The most distinctive residue of this site is a phenylalanine four places from the end of the target's chain, a large aromatic side chain on a loop that is otherwise mostly proline, alanine and glycine. The target is the molybdopterin synthase sulfur carrier subunit from Rhodococcus, a small protein whose C-terminal glycine pair carries sulfur for molybdenum cofactor synthesis.

Target sequence: MVEVRYFAGAKDASGCASETFELPEGSDLTALRAAVLDRHGTALEDVLRVSAFLVGDALTRDLSTTVGDRVDVLPPFAGG

The binder is a nanobody, and both chains are numbered sequentially from their first residue.

Starting nanobody: EVQLVESGGGLVQAGGSLRLSCVASGIDISLYWMAWYRQPPGNERDWVATILGEDILYADSVKGRFTVSRDNAKNTLYLQMNSLEPEDTATYYCWDLDNDIWGQGTLVTVSS

A model of the two together, with the target as the first chain:
């Protein structure tokens, strides 16, 4: 189980502060992003494209990063 | 131009406390994800904490010992470090996540 927490604009776009996903062991942020979009549709597409992610103690934009038990979605206020 | 300048580092005995400051210019830090990182000697930079508005996130290794705050009037980010241990020895950096701007760092040495 992976807990996803949404902050700032991602919270507004998803309509929730957090939720859980079941992903195969060793899944990366690419797989997590796909699962999030599958559940929420295109509402989160633009937000996820510009967000950084906090995976455990790693703050990253690299989607090949293997997820652990928790991922935080951190969209910017400014584009970038 | 945007600058971040850290200060407050120094030599402290284990169990002690320090407060680091990061003074920003050229941006309003209340509008961006701001972070603290640390680089132990001979190691890579490790994430310590990040803040935007009321949302504050801490690495598990510092949770309960470190507190991030900010003073928007002074455009300054703070890291209050309590119960310091020798493994906290590192150069501490502030980082503007959204603009990808780093400070120059301030060295914290914790002696046993």
């Amino acid at each position: 189980m992976v807990e996803v927490r949404y902050f700032a604009g991602a919270k507004d776009a998803s309509g929730c502060a957090s939720e859980t996903f079941e992903l195969p062991e060793g899944s990366d942020l690419t797989a997590l992003r796909a699962a999030v979009l599958d559940r929420h549709g295109t509402a989160l597409e633009d937000v996820l494209r510009v967000s950084a992610f906090l995976v455990g103690d790693a703050l990253t934009r690299d989607l090949s990063t293997t997820v652990g038990d928790r991922v935080d979605v951190l969209p910017p206020f400014a584009g970038g | 131009e945007v600058q971040l300048v850290e200060s407050g580092g120094g030599l402290v005995q284990a169990g002690g406390s320090l407060r680091l400051s990061c003074v920003a210019s050229g941006i309003d830090i209340s509008l961006y994800w701001m972070a603290w990182y640390r680089q132990p000697p001979g190691n890579e930079r490790d994430w310590v904490a990040t803040i935007l508005g009321e949302d504050i996130l801490y690495a598990d290794s510092v949770k309960g010992r470190f507190t991030v705050s900010r003073d928007n009037a002074k455009n300054t980010l703070y890291l209050q470090m309590n119960s310091l241990e020798p493994e906290d020895t590192a150069t501490y950096y502030c980082w503007d996540l959204d603009n990808d701007i780093w400070g120059q760092g301030t060295l914290v040495t914790v002696s046993s």

The phenylalanine is F77. Beside it lie P75, P76 and A78, and a strand surface formed by F7, A52, L54, L59 and L74 continues the greasy patch. Charge enters at D57, R61 and D72. Every structure and every binding effect described here is computed from models, and none has been measured.

The first round combines L31D in CDR1 with L57F in CDR2. In the starting design the binder's L31 only grazes the target's F77, while L57 rests against F7, L54 and D72. The result is a large predicted loss. The model places neither new side chain dependably, so there are no contacts to explain the result, and the two mutations cannot be separated.

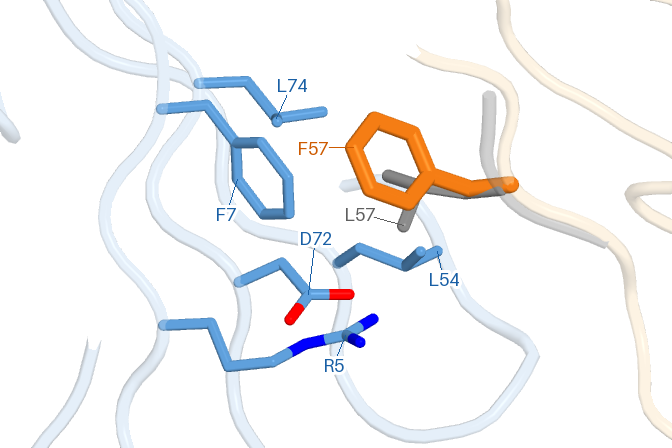
Close-up of L57F, laid onto the earlier design's pose, near the target's F7, L54 and D72; the old side chain is gray, the new one orange and the target's residues blue. Only one of the repeated predictions is pictured each time, with dashes for its possible hydrogen bonds; a bond that most other predictions lack is treated as absent in the text.

The second round joins S30A in CDR1, L57F in CDR2 and D98E in CDR3. S30 has no lasting contact with the target, L57 covers F7, L54 and D72, and D98 sits against P76. Again the model gives a large predicted loss. None of the three new residues settles into a reliable position, and the contacts leave the cause open.

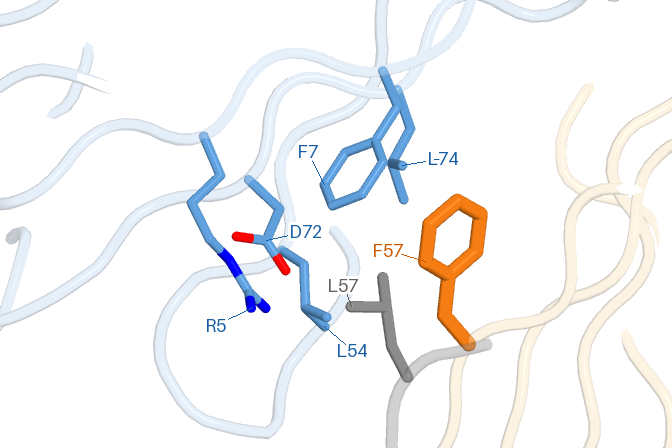
Close-up of L57F near the target's F7, L54 and D72.

In the third round D55S and L57H both alter CDR2. D55 lies against the target's F7, and L57 spans F7, L54 and D72. A large predicted loss follows, with no trustworthy placement for S55 or H57. Histidine is more polar than leucine and may suit the greasy F7 and L54 less well, though D55S could share the blame.

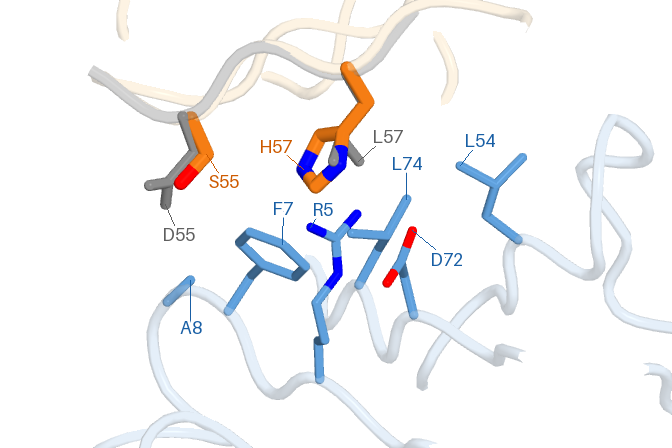
Close-up of L57H and D55S, laid onto the earlier design's pose, near the target's F7, L54 and D72.

A single mutation, A59Y, makes up the fourth round. A59, at the end of CDR2, has only a light touch on the target's D57. Here the change brings a predicted loss, plain but less severe than those before it, and Y59 finds no dependable position. Tyrosine is far larger than alanine, so crowding is a likely cause.

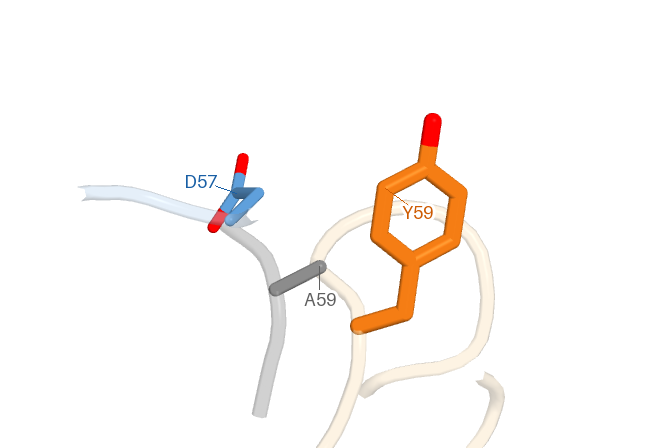
Close-up of A59Y near the target's D57.

The fifth round changes L31D and W33L in CDR1 together with D98E in CDR3. L31 grazes F77. W33 lies against F7 and L74, and its side chain hydrogen-bonds to the backbone of P75. D98 rests on P76. This time there is a large predicted gain, and the triple mutant becomes the working design. D31 now forms a backbone-to-backbone hydrogen bond with A78, and L33 forms another with P76 while covering L74 and P76. E98 makes light contact with P76 and F77. Elsewhere, Y32 reaches F77 and L52 gains A8 and L74, while L97 gives up L59 and K63 is no longer close to the like-charged R70. Leucine is smaller than tryptophan, which may let CDR1 sit closer to the tail, but the three mutations arrive together and none can be credited alone.

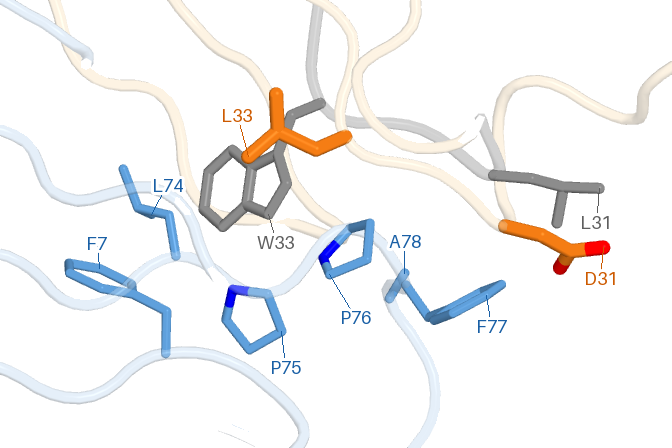
Close-up of W33L and L31D near the target's L74, P75, P76, F77 and A78.

From this new base, the sixth round tries T50Y and A59G, at either end of CDR2. T50 just brushes the target's L59, and A59 now sits firmly against D57. The outcome is a large predicted loss, with both replacements poorly placed. Glycine has no side chain to offer D57, while tyrosine adds bulk at position 50; the round cannot say which matters more.

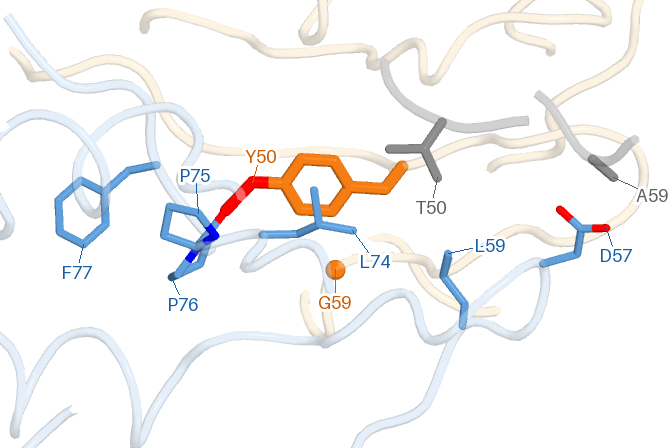
Close-up of T50Y and A59G near the target's D57 and L59.

The seventh round pairs Y32V in CDR1 with D100Y in CDR3. Y32 lies against F77, whereas D100 has no lasting contact. The prediction is a large loss, and neither new residue is placed with confidence. Valine is short and has no ring, so it may cover F77 poorly, but the effect of D100Y is not isolated.

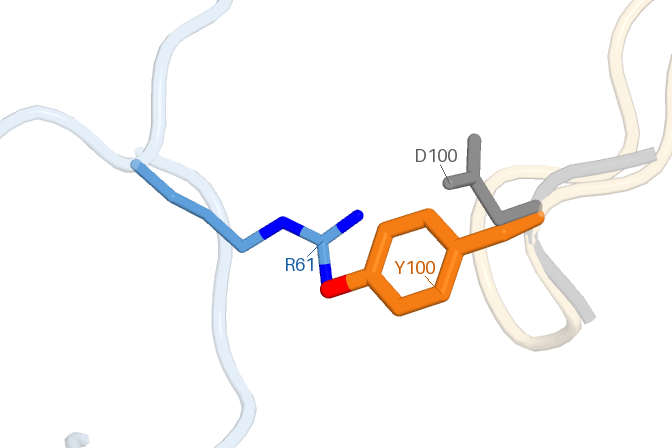
Close-up of D100Y, laid onto the earlier design's pose, near the target's R61.

Both mutations of the eighth round, S30R and L33I, fall in CDR1. S30 lightly meets A78; L33 covers L74 and P76 and keeps its backbone hydrogen bond with P76. The pair suffers a large predicted loss and yields no reliable contacts. Isoleucine is as greasy as leucine and similar in size, so simple chemistry does not explain the result at position 33, and the bulky, charged arginine is an equally possible cause.

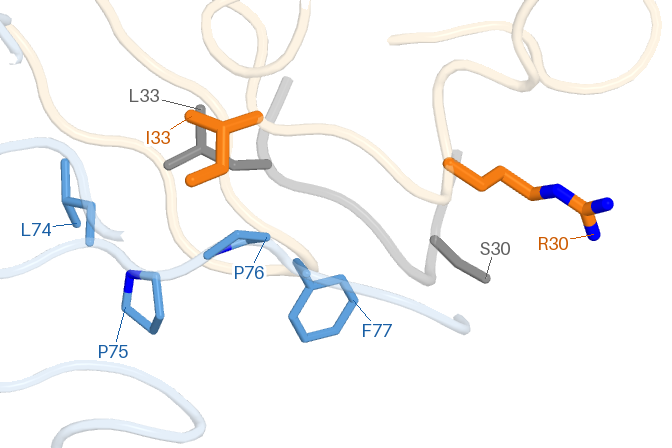
Close-up of L33I and S30R near the target's L74, P75, P76 and F77.

In the ninth round D55F stands alone. D55, in CDR2, lies against the target's F7. Replacing it causes a large predicted loss, even though F55 still lies against F7. An added aromatic ring beside F7 is evidently not enough here, and the contacts do not show why.

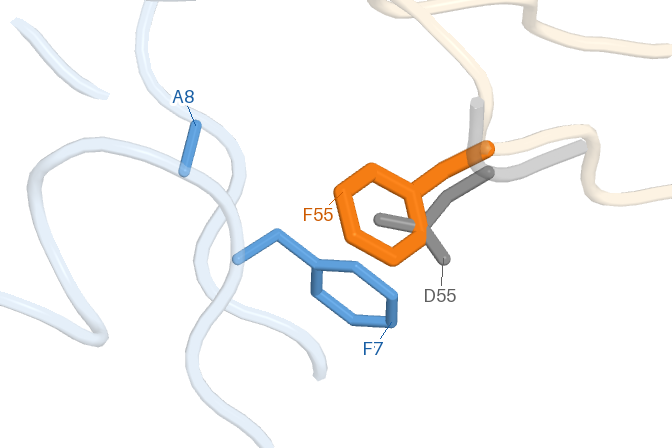
Close-up of D55F near the target's F7 and A8.

The tenth round makes three mutations, Y32M in CDR1, D55M in CDR2 and E98S in CDR3. Y32 covers F77, D55 meets F7, and E98 lightly touches P76 and F77. Predicted binding is essentially unchanged, so the working design stays as it is. M32 keeps F77, M55 keeps F7, and S98 rests on F77. The side chains of D31 and Y37 gain hydrogen bonds to the backbones of G79 and L59, and D31 also meets A78. Against this, L52 loses A8 and L74, and L57 loses F7. These gains and losses may offset one another.

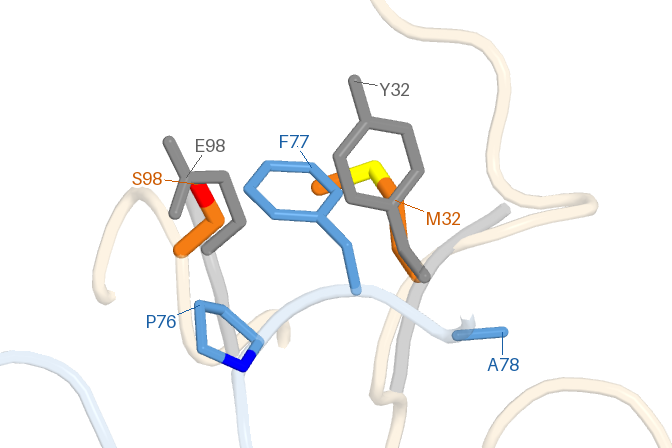
Close-up of Y32M and E98S near the target's P76, F77 and A78.

The eleventh round places L52F, L57I and Y58F in CDR2. L52 touches A8, L74 and A78; L57 covers F7, L54 and L74; Y58 has no steady contact. The combination gives a large predicted loss. F52 meets F7 and L74 but leaves A8 and A78, I57 keeps only F7, and F58 still touches nothing steadily. W95 and L97 gain L59, yet W47 loses it, Y32 leaves F77, and D31 drops its backbone bond with A78. The larger ring at position 52 may disturb the fit around it, though the three changes are not separated.

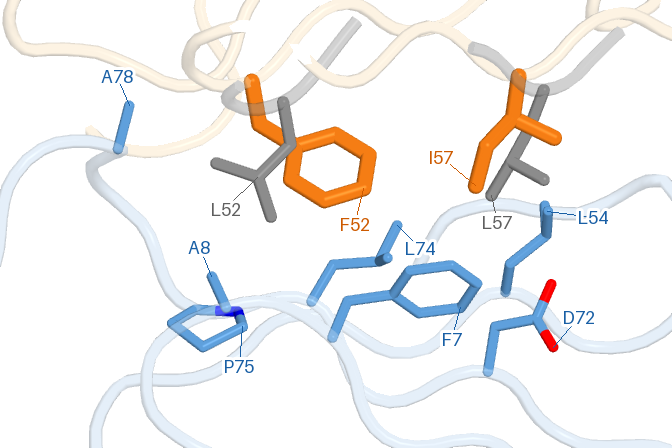
Close-up of L52F and L57I near the target's F7, A8, L54, L74 and A78.

L57F returns in the twelfth round, now alone and on the changed CDR1 and CDR3. L57 covers F7, L54 and L74. The model predicts a gain, plain rather than large, and L57F joins the working design. F57 holds the same three target residues, and the Y37 side chain gains a hydrogen bond to the backbone of L59. A larger aromatic surface probably covers this greasy patch more fully. The same mutation accompanied losses in the first two rounds, so its value may depend on its surroundings.

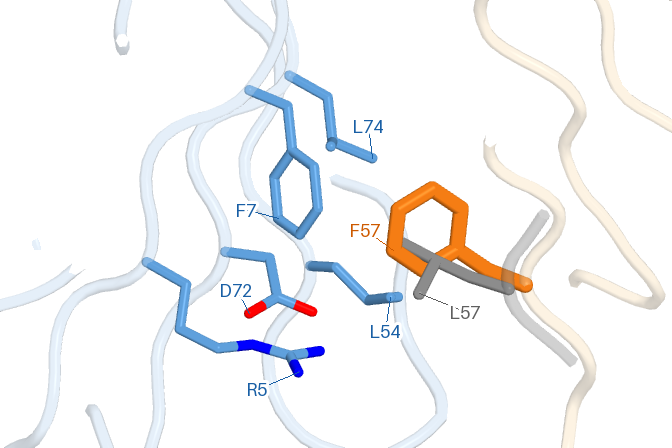
Close-up of L57F near the target's F7, L54 and L74.

The thirteenth round combines D31Y in CDR1 with L52F and D55P in CDR2. D31 holds A78 through the backbone, L52 touches A8, L74 and A78, and D55 lies against F7. The model returns a large predicted loss and no dependable position for any of the three. Tyrosine and phenylalanine both add bulk, which may be poorly tolerated, but D55P is an equally open suspect.

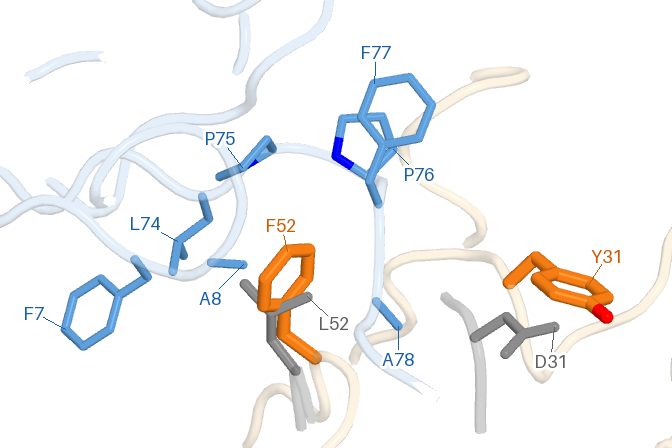
Close-up of L52F and D31Y near the target's A8, L74, F77 and A78.

In the fourteenth round come D31H and L33V in CDR1 and L97F in CDR3. D31 keeps its backbone bond with A78, L33 covers L74 and P76 and bonds to P76 through the backbone, and L97 touches A52, R61 and P76. A large predicted loss results, despite several added contacts. H31 retains A78, adds a side-chain hydrogen bond to the backbone of G79 and meets G80; F97 adds S51; E98 sits more firmly on P76. V33 keeps P76 but loses L74, and Y32 loses F77. Valine's shorter side chain may account for the lost L74 contact, but not necessarily for the whole result.

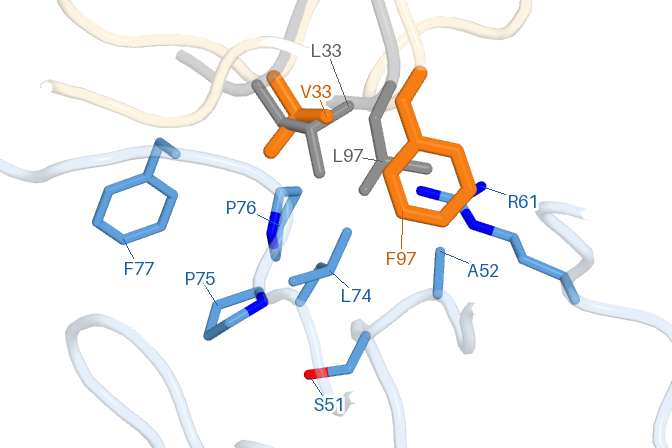
Close-up of L97F and L33V near the target's S51, A52, R61, L74 and P76.

The fifteenth round brings D31N, F57I and D100N, one in each CDR. D31 bonds to A78 through the backbone, F57 covers F7, L54 and L74, and D100 has no steady contact. Another large predicted loss follows. N31 keeps its bond and N100 remains without contact, while I57 holds F7 and L74 but leaves L54. L52 gains P75 and F77, and Y37 loses its bond to L59. Isoleucine is smaller than phenylalanine and not aromatic, so weaker cover of the patch is a plausible part of the cause.

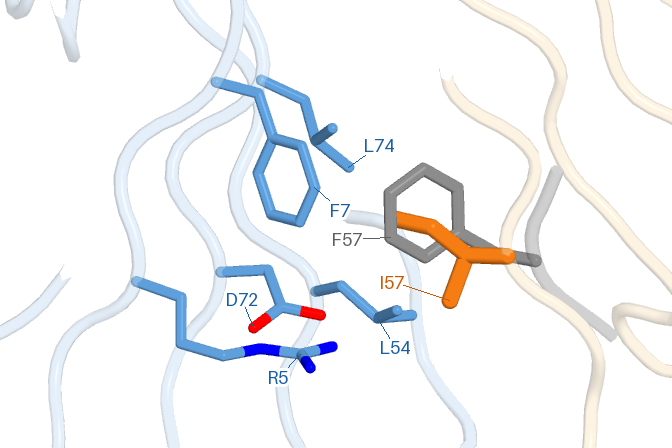
Close-up of F57I near the target's F7, L54 and L74.

M34L in CDR1 and N99H in CDR3 form the sixteenth round. Neither M34 nor N99 has a steady contact with the target. The pair nevertheless brings a predicted gain and enters the working design. L34 and H99 make no steady contact either, so the interface does not explain the improvement, and neither mutation can be credited alone.

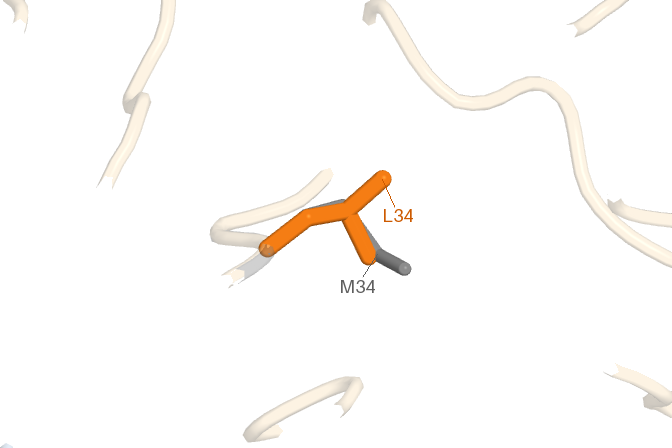
Close-up of M34L, with no target residue close enough to be drawn.

The seventeenth round tests W95S alone, in CDR3. W95 has only a slight contact with the target's L59 and R61. Its removal produces a large predicted loss, and S95 has no reliable position. Serine is small and polar, so the loss of a large aromatic side chain probably matters more than those slight contacts suggest.

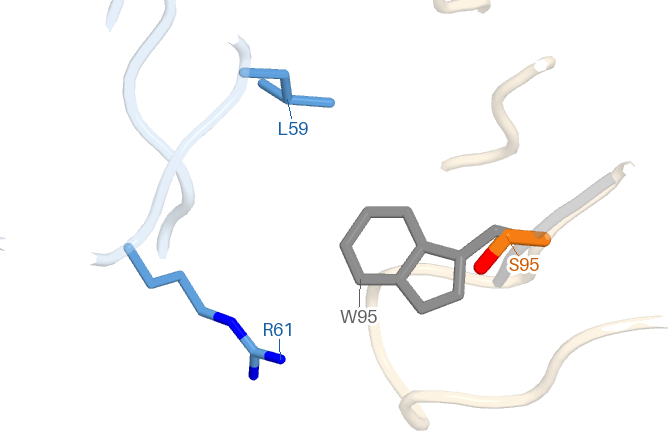
Close-up of W95S, laid onto the earlier design's pose, near the target's L59 and R61.

The best design overall is therefore the one reached in the sixteenth round, carrying L31D, W33L, M34L, L57F, D98E and N99H. It shows a large predicted gain over the start.

Final nanobody: EVQLVESGGGLVQAGGSLRLSCVASGIDISDYLLAWYRQPPGNERDWVATILGEDIFYADSVKGRFTVSRDNAKNTLYLQMNSLEPEDTATYYCWDLEHDIWGQGTLVTVSS

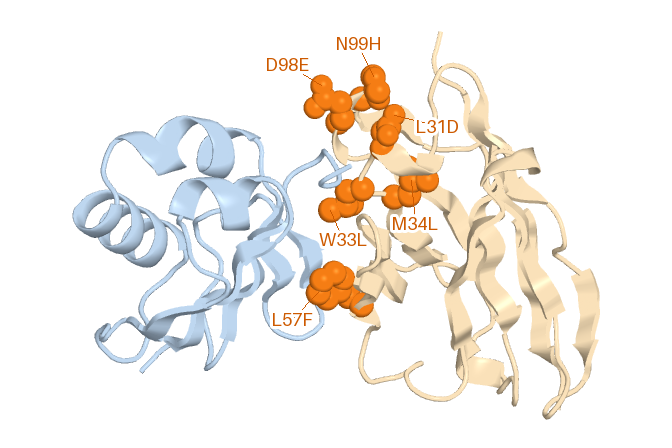
The whole final complex, with the target pale blue, the binder pale orange and the side chains that differ from the start shown as orange spheres.

What this target wants, as far as the predictions go, is a greasy, closely fitted surface along its strands and tail. Position 57 favors a large aromatic: phenylalanine covers F7, L54 and L74, and it gains when tested alone on the improved background, while histidine and isoleucine appear only in losing combinations. Positions 33, 52 and 97 favor leucine, which serves L74 and P76, A8, L74 and A78, and A52, R61 and P76 respectively. The alternatives tried on the improved background all lose, though always in company. Y32 suits F77; methionine holds level there alongside two other changes.

Small or charged residues have their places too. A59 fits beside D57, where tyrosine alone is predicted to cost binding. D55 is favored next to F7 over phenylalanine, though methionine is tolerated in one combination. D31 belongs to the best design, but its bond to A78 comes from the backbone, so the need for its charge remains uncertain. D100 forms a modelled salt bridge with R61 in the final complex, which favors keeping a negative charge there. W95 is best left alone despite its slight contact. The binder's D60 still sits close to the like-charged D57, a possible weakness that no round tests. Above all, the predictions advise against adding bulk simply because the surface is greasy: the extra ring helps at position 57, but not at position 55.